A single tyrosine, set in a loop of an Enterococcus iron chaperone, is the hub of this binding site. Our starting nanobody surrounds it with residues from its framework and all three binding loops, CDR1 to CDR3. Every structure and binding effect here is a model's prediction, and none is an experimental result.

The target, possibly one domain of the protein: MDAYLHAQPLARQEILTKVRQLIRQGAPEAIEKISYGMPTFWQGENVVHFANFKHHLGFYPTPEAISHFANQLTDYKTSKGAVQFPYSQAIPYELIGDITRWKVAQMEKK

The starting nanobody: QVQLQESGGGLVQAGGSLRLSCAASGNTDDLAIMGWYRQAPGKEREFVAAIDYDGATEYADSVKGRFTISRDNAKNTVYLQMNSLKPEDTAVYYCASDSERYWGQGTQVTVSS

Predicted complex (target, then binder):
């Protein structure tokens, strides 16, 4: 996780560090790892992934999370299991945390 | 359940090219990210490339500029175009999906010097 963040452009590192912190707060028992070359939070299975791209933050909380939060994601490009948060807009840190907490709650119901 | 089937491996001389395919079938509802990993004999499996549903890509540093990942969402298929192959690219190449829960059986790529 640290190596990935430090390899990113300096202008992105502050945003990505804050995203990491908000996801960790929402998944406090999850382990940080790299999957698909992307930062990943794992708690018995993958909780979420995120990645820095040139013009957006990629966030991958699964299709169920995208469907559940659809009304709060209307301003963003979404697809199966993914949402793009453009850097031209403020990154919705609280929403990222909310989605993460919801995802963990779904996983713990198993 | 997702089934992944790799194809396109083979023997090629250094400097050559191969194109791998990975077709997904079964419950394909969560194919947000698909990717390629490889494992050489006696080594740990390592990340090669990944692509999301919208075409955003990640590459391992060792393959950047030589390999290109792409996907055809209508066919649920991911491709790996491998150019300028080197002997160190020799490995079994695996397709992965669904947060790395599902893996293909692998396809052998052998690059001779």
């Amino acid at each position: 996780m640290d190596a990935y963040l430090h390899a990113q452009p300096l202008a992105r590192q502050e945003i990505l560090t804050k995203v990491r912190q908000l996801i960790r707060q929402g998944a406090p028992e999850a382990i940080e790892k790299i999957s698909y070359g992307m930062p990943t939070f794992w708690q018995g299975e993958n909780v979420v992934h995120f990645a820095n791209f040139k013009h957006h933050l990629g966030f991958y909380p699964t299709p169920e999370a995208i469907s559940h939060f659809a009304n709060q994601l209307t301003d963003y490009k979404t697809s199966k299991g993914a949402v793009q948060f453009p850097y031209s807009q403020a990154i919705p840190y609280e929403l990222i945390g909310d989605i993460t907490r919801w995802k963990v709650a779904q996983m713990e119901k198993k | 359940q997702v089934q992944l089937q790799e194809s396109g491996g083979g023997l090629v001389q250094a400097g050559g090219s191969l194109r791998l395919s990975c077709a997904a079938s079964g419950n394909t509802d969560d194919l947000a990210i698909m990717g390629w990993y490889r494992q050489a004999p006696g080594k740990e499996r390592e990340f090669v490339a990944a692509i999301d549903y919208d075409g955003a890509t990640e590459y391992a540093d060792s393959v950047k500029g030589r390999f290109t990942i792409s996907r055809d969402n209508a066919k649920n298929t991911v491709y790996l175009q491998m150019n300028s192959l080197k002997p160190e690219d020799t490995a079994v190449y695996y397709c992965a999906s669904d947060s790395e829960r599902y893996w293909g059986q692998g396809t052998q790529v052998t690059v001779s010097s």

Numbering runs sequentially along each chain, without an antibody scheme. The hub is the target's Tyr36, and the site extends across its Met38, His49, Phe53 and Tyr60 to a loop carrying Ser79, Lys80 and Gly81. All substitutions are in the nanobody. Each mutant is made from and compared with the reference, meaning the best design so far.

Problem: What happens with alanine 50 to isoleucine and aspartate 54 to asparagine in CDR2, plus aspartate 98 to asparagine in CDR3?

Solution: The mutant scores below the reference. Ile50 still packs on target Tyr36, and Asn98 gains a backbone hydrogen bond to it. Neutral Asn54 keeps its hydrogen bond to target Ser79 but loses the salt bridge to Lys77, one possible cost.

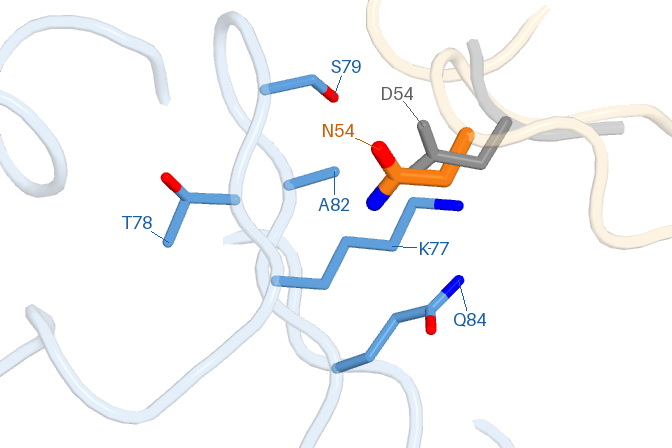
Aspartate 54 to asparagine near target Lys77 and Ser79, with the old side chain gray, the new one orange and the target blue. Each close-up shows one of several predicted models, with close polar atoms joined by dashes; the text goes by what most predictions agree on, which may be fewer bonds.

Problem: How about aspartate 30 to lysine in CDR1 and serine 99 to histidine in CDR3?

Solution: This is a predicted loss. Lys30 trades packing on target Pro63 for a salt bridge to Glu64, and His99 adds packing on target His49 and Thr62. The nanobody's Ser97, however, loses its backbone bond to target Tyr36.

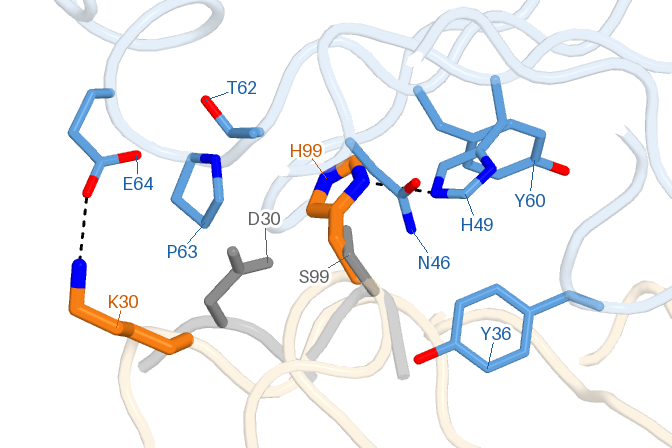
Serine 99 to histidine and aspartate 30 to lysine, with target His49, Pro63 and Glu64.

Problem: What do aspartate 52 to glycine, tyrosine 53 to threonine and glutamate 100 to leucine do?

Solution: The mutant ranks far worse, with no reliable pose. In the reference, the side chains of Asp52 and Glu100 hydrogen-bond to target Tyr60 and Ser35, while Tyr53 rests on target Ser79. Glycine and leucine cannot make those bonds, which may explain the drop.

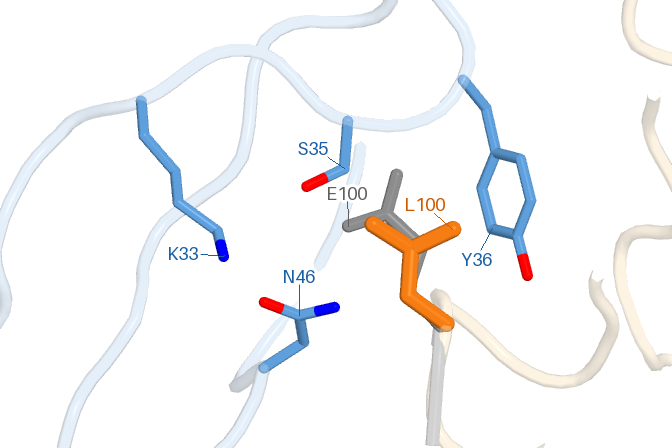
Glutamate 100 to leucine, laid onto the earlier pose near target Ser35 and Tyr36.

Problem: What about alanine 32 to leucine, aspartate 98 to serine and serine 99 to arginine?

Solution: A large predicted loss follows, and the complex cannot be placed with confidence. Ala32 sits against target Gly81, and Ser99 against Asn46 and His49, so larger replacements may crowd the interface. Asp98 only grazes target Tyr36.

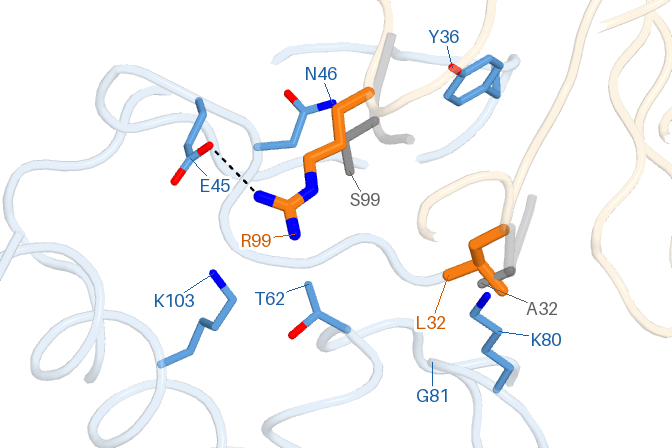
Serine 99 to arginine and alanine 32 to leucine, with target Asn46 and Gly81.

Problem: And alanine 32 to isoleucine, aspartate 52 to glutamate and serine 97 to glutamine?

Solution: It scores far below the reference, again without a dependable pose. All three side chains grow, at positions that meet target Gly81, Tyr60 and Tyr36 respectively. Glutamate keeps the charge, but its extra carbon could misplace the bond to Tyr60.

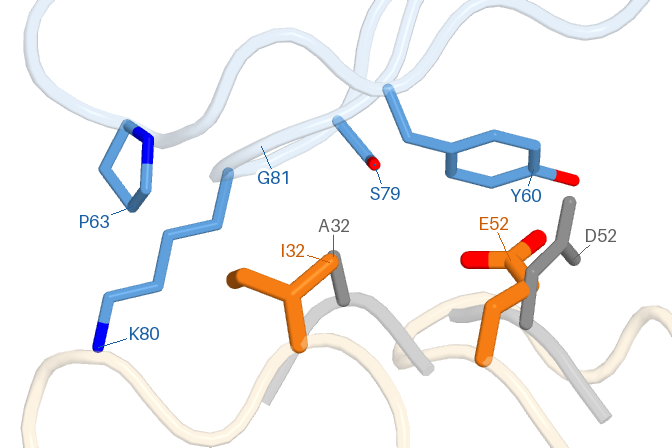
Alanine 32 to isoleucine and aspartate 52 to glutamate, with target Tyr60 and Gly81.

Problem: What comes of alanine 50 to tyrosine, alanine 56 to glutamate and aspartate 98 to methionine?

Solution: The mutant ranks worse. Each new residue finds more of the target: Tyr50 reaches Met38 and Phe53, Glu56 reaches His56, and Met98 reaches Thr62. But the nanobody's Asp30 leaves target Pro63, and its Ser99 loses a backbone bond to Tyr36, suggesting a shifted fit.

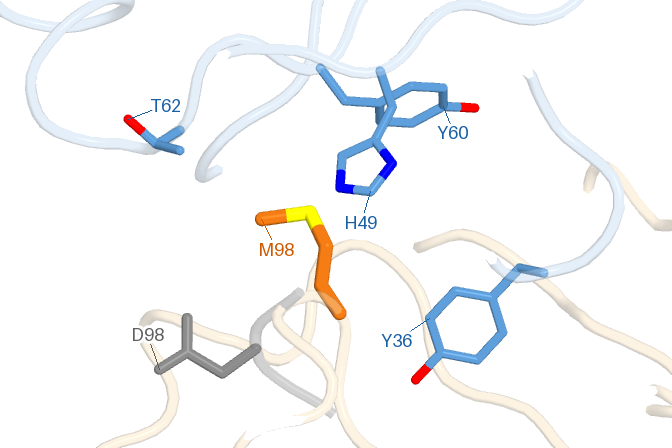
Aspartate 98 to methionine, with target Tyr36 and Thr62.

Problem: How does the design fare with alanine 32 to serine, glutamate 58 to valine and serine 99 to aspartate?

Solution: It scores above the reference and replaces it, carrying all three substitutions forward. In CDR2, Glu58 touches only target Met38, whereas Val58 packs on Gly37, Met38 and Phe53, a nonpolar patch that plausibly prefers an uncharged partner. Ser32 stays small and hydrogen-bonds to the backbone of target Lys80, and Asp99 keeps serine's contacts. The predicted gain comes even though Asp54 loses its salt bridge to target Lys77 and Ser97 its bond to Tyr36, so neither seems essential.

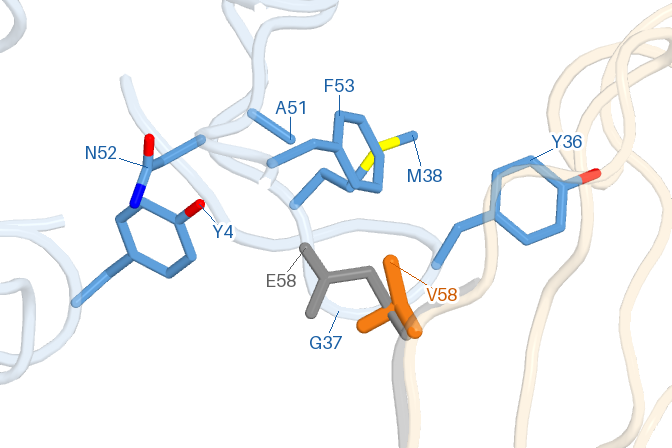
Glutamate 58 to valine, with target Gly37, Met38 and Phe53.

Problem: What follows from aspartate 29 to tryptophan and aspartate 99 to tyrosine?

Solution: The result is a predicted loss. Trp29 just keeps the existing backbone bond to target Lys80. Tyr99 reaches target Thr62, but the nanobody's Ser32 loses its own bond to Lys80, which may offset that.

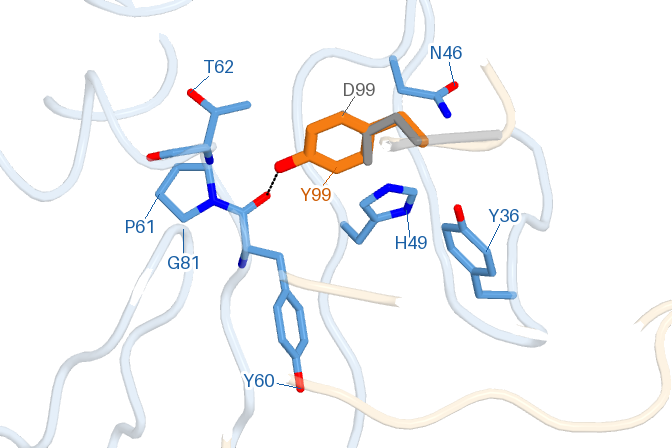
Aspartate 99 to tyrosine, with target Asn46, His49 and Thr62.

Problem: What about glycine 35 to leucine in CDR1 and tyrosine 53 to phenylalanine in CDR2?

Solution: This pair ranks far worse. Leu35 now packs on target Tyr36, while the nanobody's framework Tyr37 loses both its packing and its hydrogen bond there. Glycine probably leaves room that the hub needs. At position 53, phenylalanine keeps contact with target Ser79 but not Lys80.

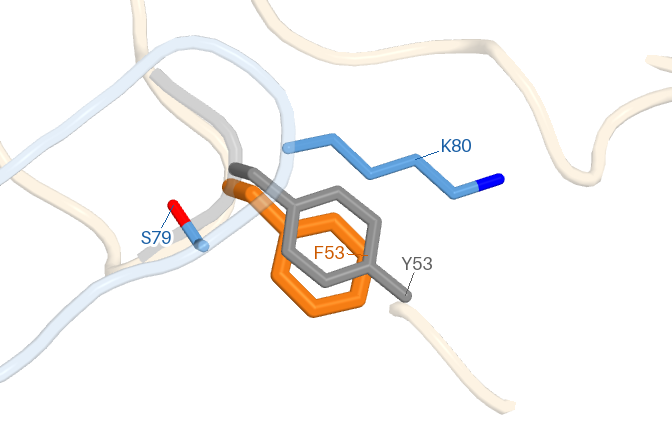
Tyrosine 53 to phenylalanine, with target Ser79 and Lys80.

Problem: What do aspartate 30 to asparagine and alanine 56 to asparagine bring?

Solution: They bring a predicted gain, and this mutant becomes the reference. Positions 30 and 56 still pack on target Pro63 and Phe53, and Asp99 even loses a backbone bond to target Asn46, so the contacts do not explain it. Removing a negative charge near target Glu64 might help.

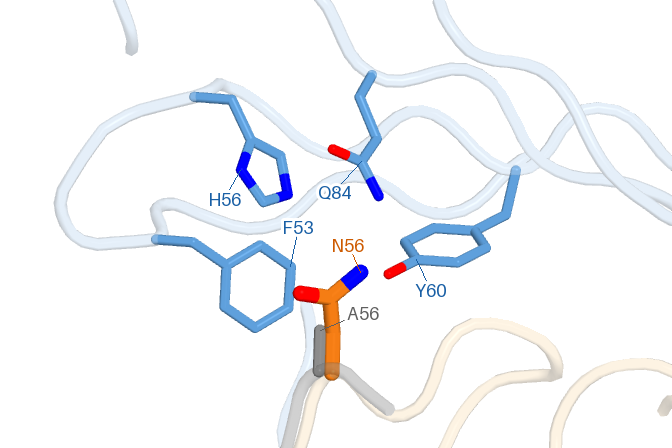
Alanine 56 to asparagine, with target Phe53 and His56.

Problem: Suppose we take asparagine 30 back to aspartate, with serine 32 to leucine and aspartate 99 to arginine?

Solution: The mutant scores below the reference. Arg99 forms a salt bridge with target Glu64, but Asp30 only brushes Pro63. Leu32 swaps the hydrogen bond to target Lys80 for packing, and the nanobody's Tyr53 comes off that same loop.

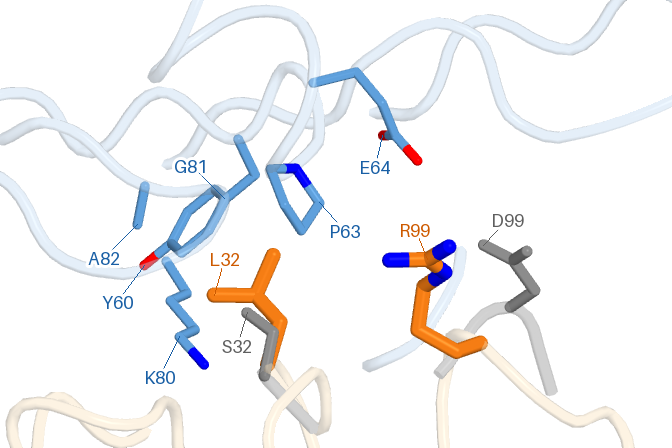
Aspartate 99 to arginine and serine 32 to leucine near target Glu64 and Lys80, with the old binder laid onto the new pose.

Problem: How about isoleucine 33 to methionine, aspartate 54 to tyrosine and alanine 96 to leucine?

Solution: The predicted loss is large. Ile33, in CDR1, packs on target Tyr36, Met38, His49 and Tyr60, and methionine misses His49. Tyr54 spreads over target Lys77 to Ser79, while Leu96, like alanine, hardly meets the target. The nanobody's Tyr37 also stops packing on the hub.

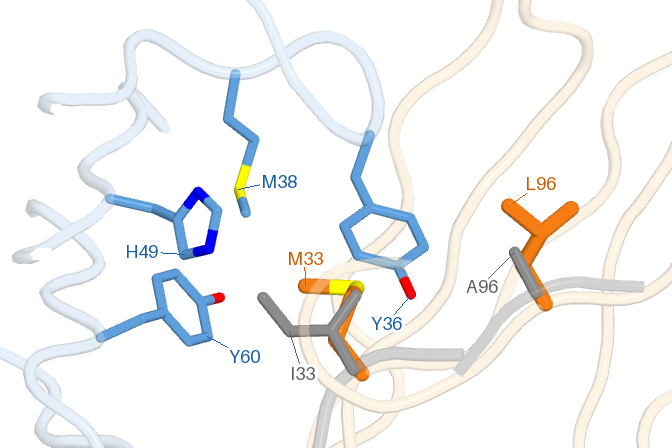
Isoleucine 33 to methionine and alanine 96 to leucine, with target Tyr36, Met38, His49 and Tyr60.

Problem: What happens with isoleucine 33 to tyrosine and asparagine 56 to glutamine?

Solution: It ranks far worse. Gln56 gains a hydrogen bond to target His56, but Tyr33 loses target Met38 and His49, and the nanobody's Val58 also leaves Met38. A flat ring probably fits this hollow less well than compact, branched isoleucine.

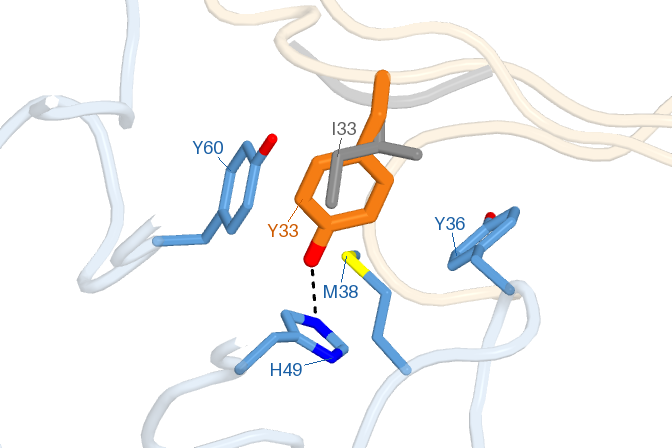
Isoleucine 33 to tyrosine, with target Tyr36, Met38, His49 and Tyr60.

Problem: What about aspartate 29 to asparagine, tyrosine 53 to histidine and aspartate 99 to tyrosine?

Solution: This mutant scores below the reference. Asn29 keeps the backbone bond to target Lys80, and Tyr99 adds contacts with target His49, Tyr60, Thr62 and Gly81. The smaller His53 loses target Lys80 and scarcely reaches Ser79, a possible cost.

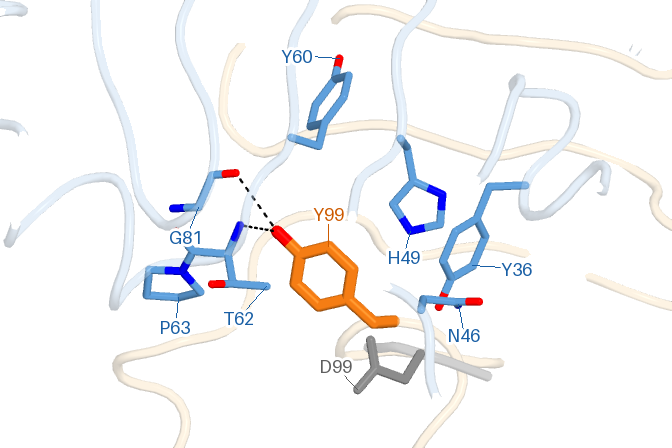
Aspartate 99 to tyrosine, with target His49, Tyr60, Thr62 and Gly81.

Problem: What is the effect of leucine 31 to isoleucine and aspartate 98 to asparagine?

Solution: The ranking is about level, and the reference stays. Position 31 only skims target Lys80 either way. Asn98 gives up a backbone bond to target Tyr36 at little apparent cost.

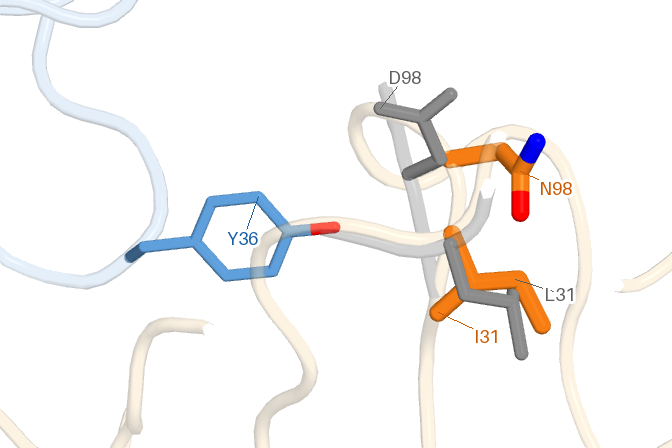
Aspartate 98 to asparagine and leucine 31 to isoleucine, with target Tyr36.

Problem: How does CDR2 respond to alanine 50 to aspartate, tyrosine 53 to isoleucine and aspartate 54 to glutamate?

Solution: The mutant scores far below the reference and yields no trustworthy pose. Asp50 would put a charge where alanine packs on target Tyr36, which is likely costly. The other two alter residues that hold target Ser79.

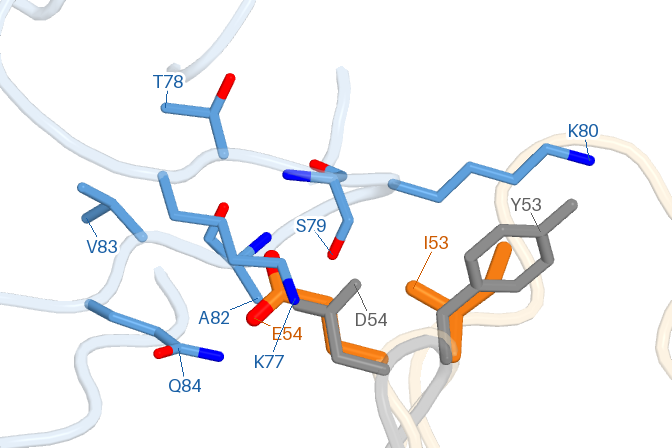
Aspartate 54 to glutamate and tyrosine 53 to isoleucine, laid onto the earlier pose near target Ser79 and Lys80.

Problem: What do serine 32 to asparagine and isoleucine 33 to methionine do?

Solution: Together they rank worse. Asn32 keeps the bond to target Lys80 and adds one to Ser79, but the nanobody's Tyr53 loses its packing on both, perhaps displaced. Met33 again misses target His49.

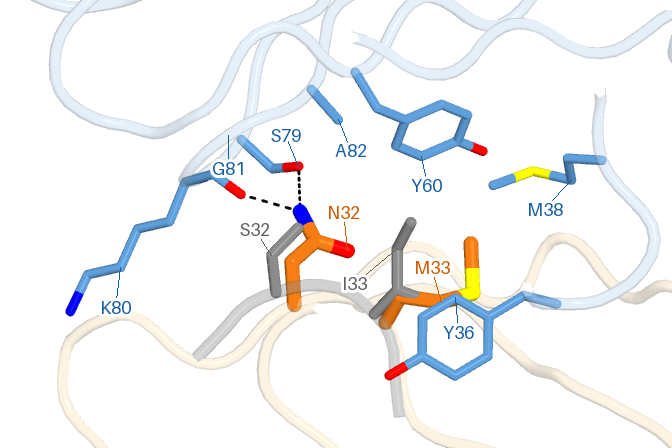
Isoleucine 33 to methionine and serine 32 to asparagine, with target Met38, Ser79 and Lys80.

Problem: And serine 32 to glutamate, aspartate 52 to asparagine and aspartate 54 to lysine?

Solution: This is a large predicted loss. Asn52 preserves the contacts with target Tyr60, but Lys54 no longer hydrogen-bonds to Ser79. Glu32 reaches in to target Tyr60 and Ala82, and may push aside the neighboring Ile33, which loses target Met38 and His49.

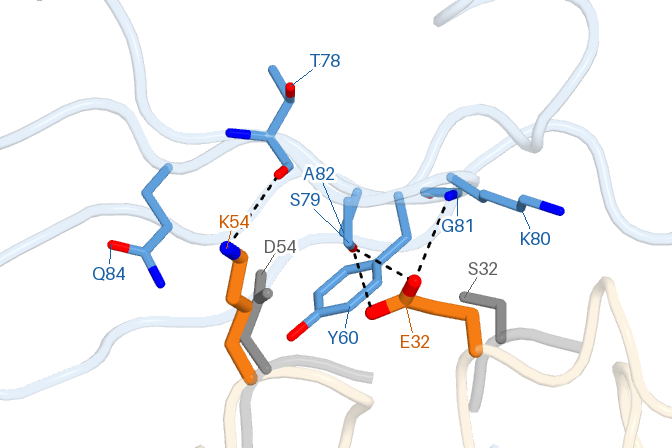
Serine 32 to glutamate and aspartate 54 to lysine, with target Tyr60, Ser79 and Gly81.

The best design overall carries Asn30, Ser32, Asn56, Val58 and Asp99. It ranks far better than the start, and its predicted interface is moderately confident.

The final nanobody: QVQLQESGGGLVQAGGSLRLSCAASGNTDNLSIMGWYRQAPGKEREFVAAIDYDGNTVYADSVKGRFTISRDNAKNTVYLQMNSLKPEDTAVYYCASDDERYWGQGTQVTVSS

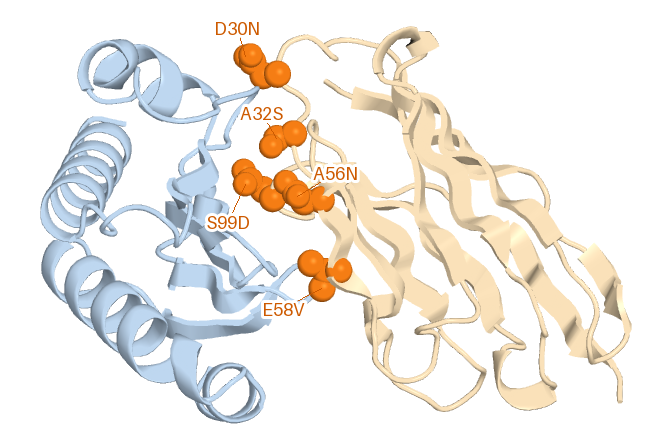
The final complex, with the target pale blue, the nanobody pale orange and the changed side chains as orange spheres.

So what does this target want? Substitutions always came in groups, so single positions are judged by inference. The predictions favor a snug cradle for target Tyr36, made by the nanobody's Ile33, Tyr37, Phe47 and Ala50, with Gly35 leaving space and CDR3 supplying backbone hydrogen bonds. They also favor nonpolar valine at 58 against target Met38 and Phe53, small polar serine at 32 against the Lys80 backbone, tyrosine at 53 on that same loop, and neutral asparagine at 30 and 56. Around this core, the nanobody's Asp52, Asp54, Glu100 and Arg101 supply polar partners for target Tyr60, Ser79, Ser35 and Glu45, respectively.

The predictions argue against bulk at nanobody positions 32, 35 and 99, a charge at 50, and replacing Ile33 or Tyr53. Extra contacts at the edge repeatedly fail to rescue mutants that loosen the existing fit.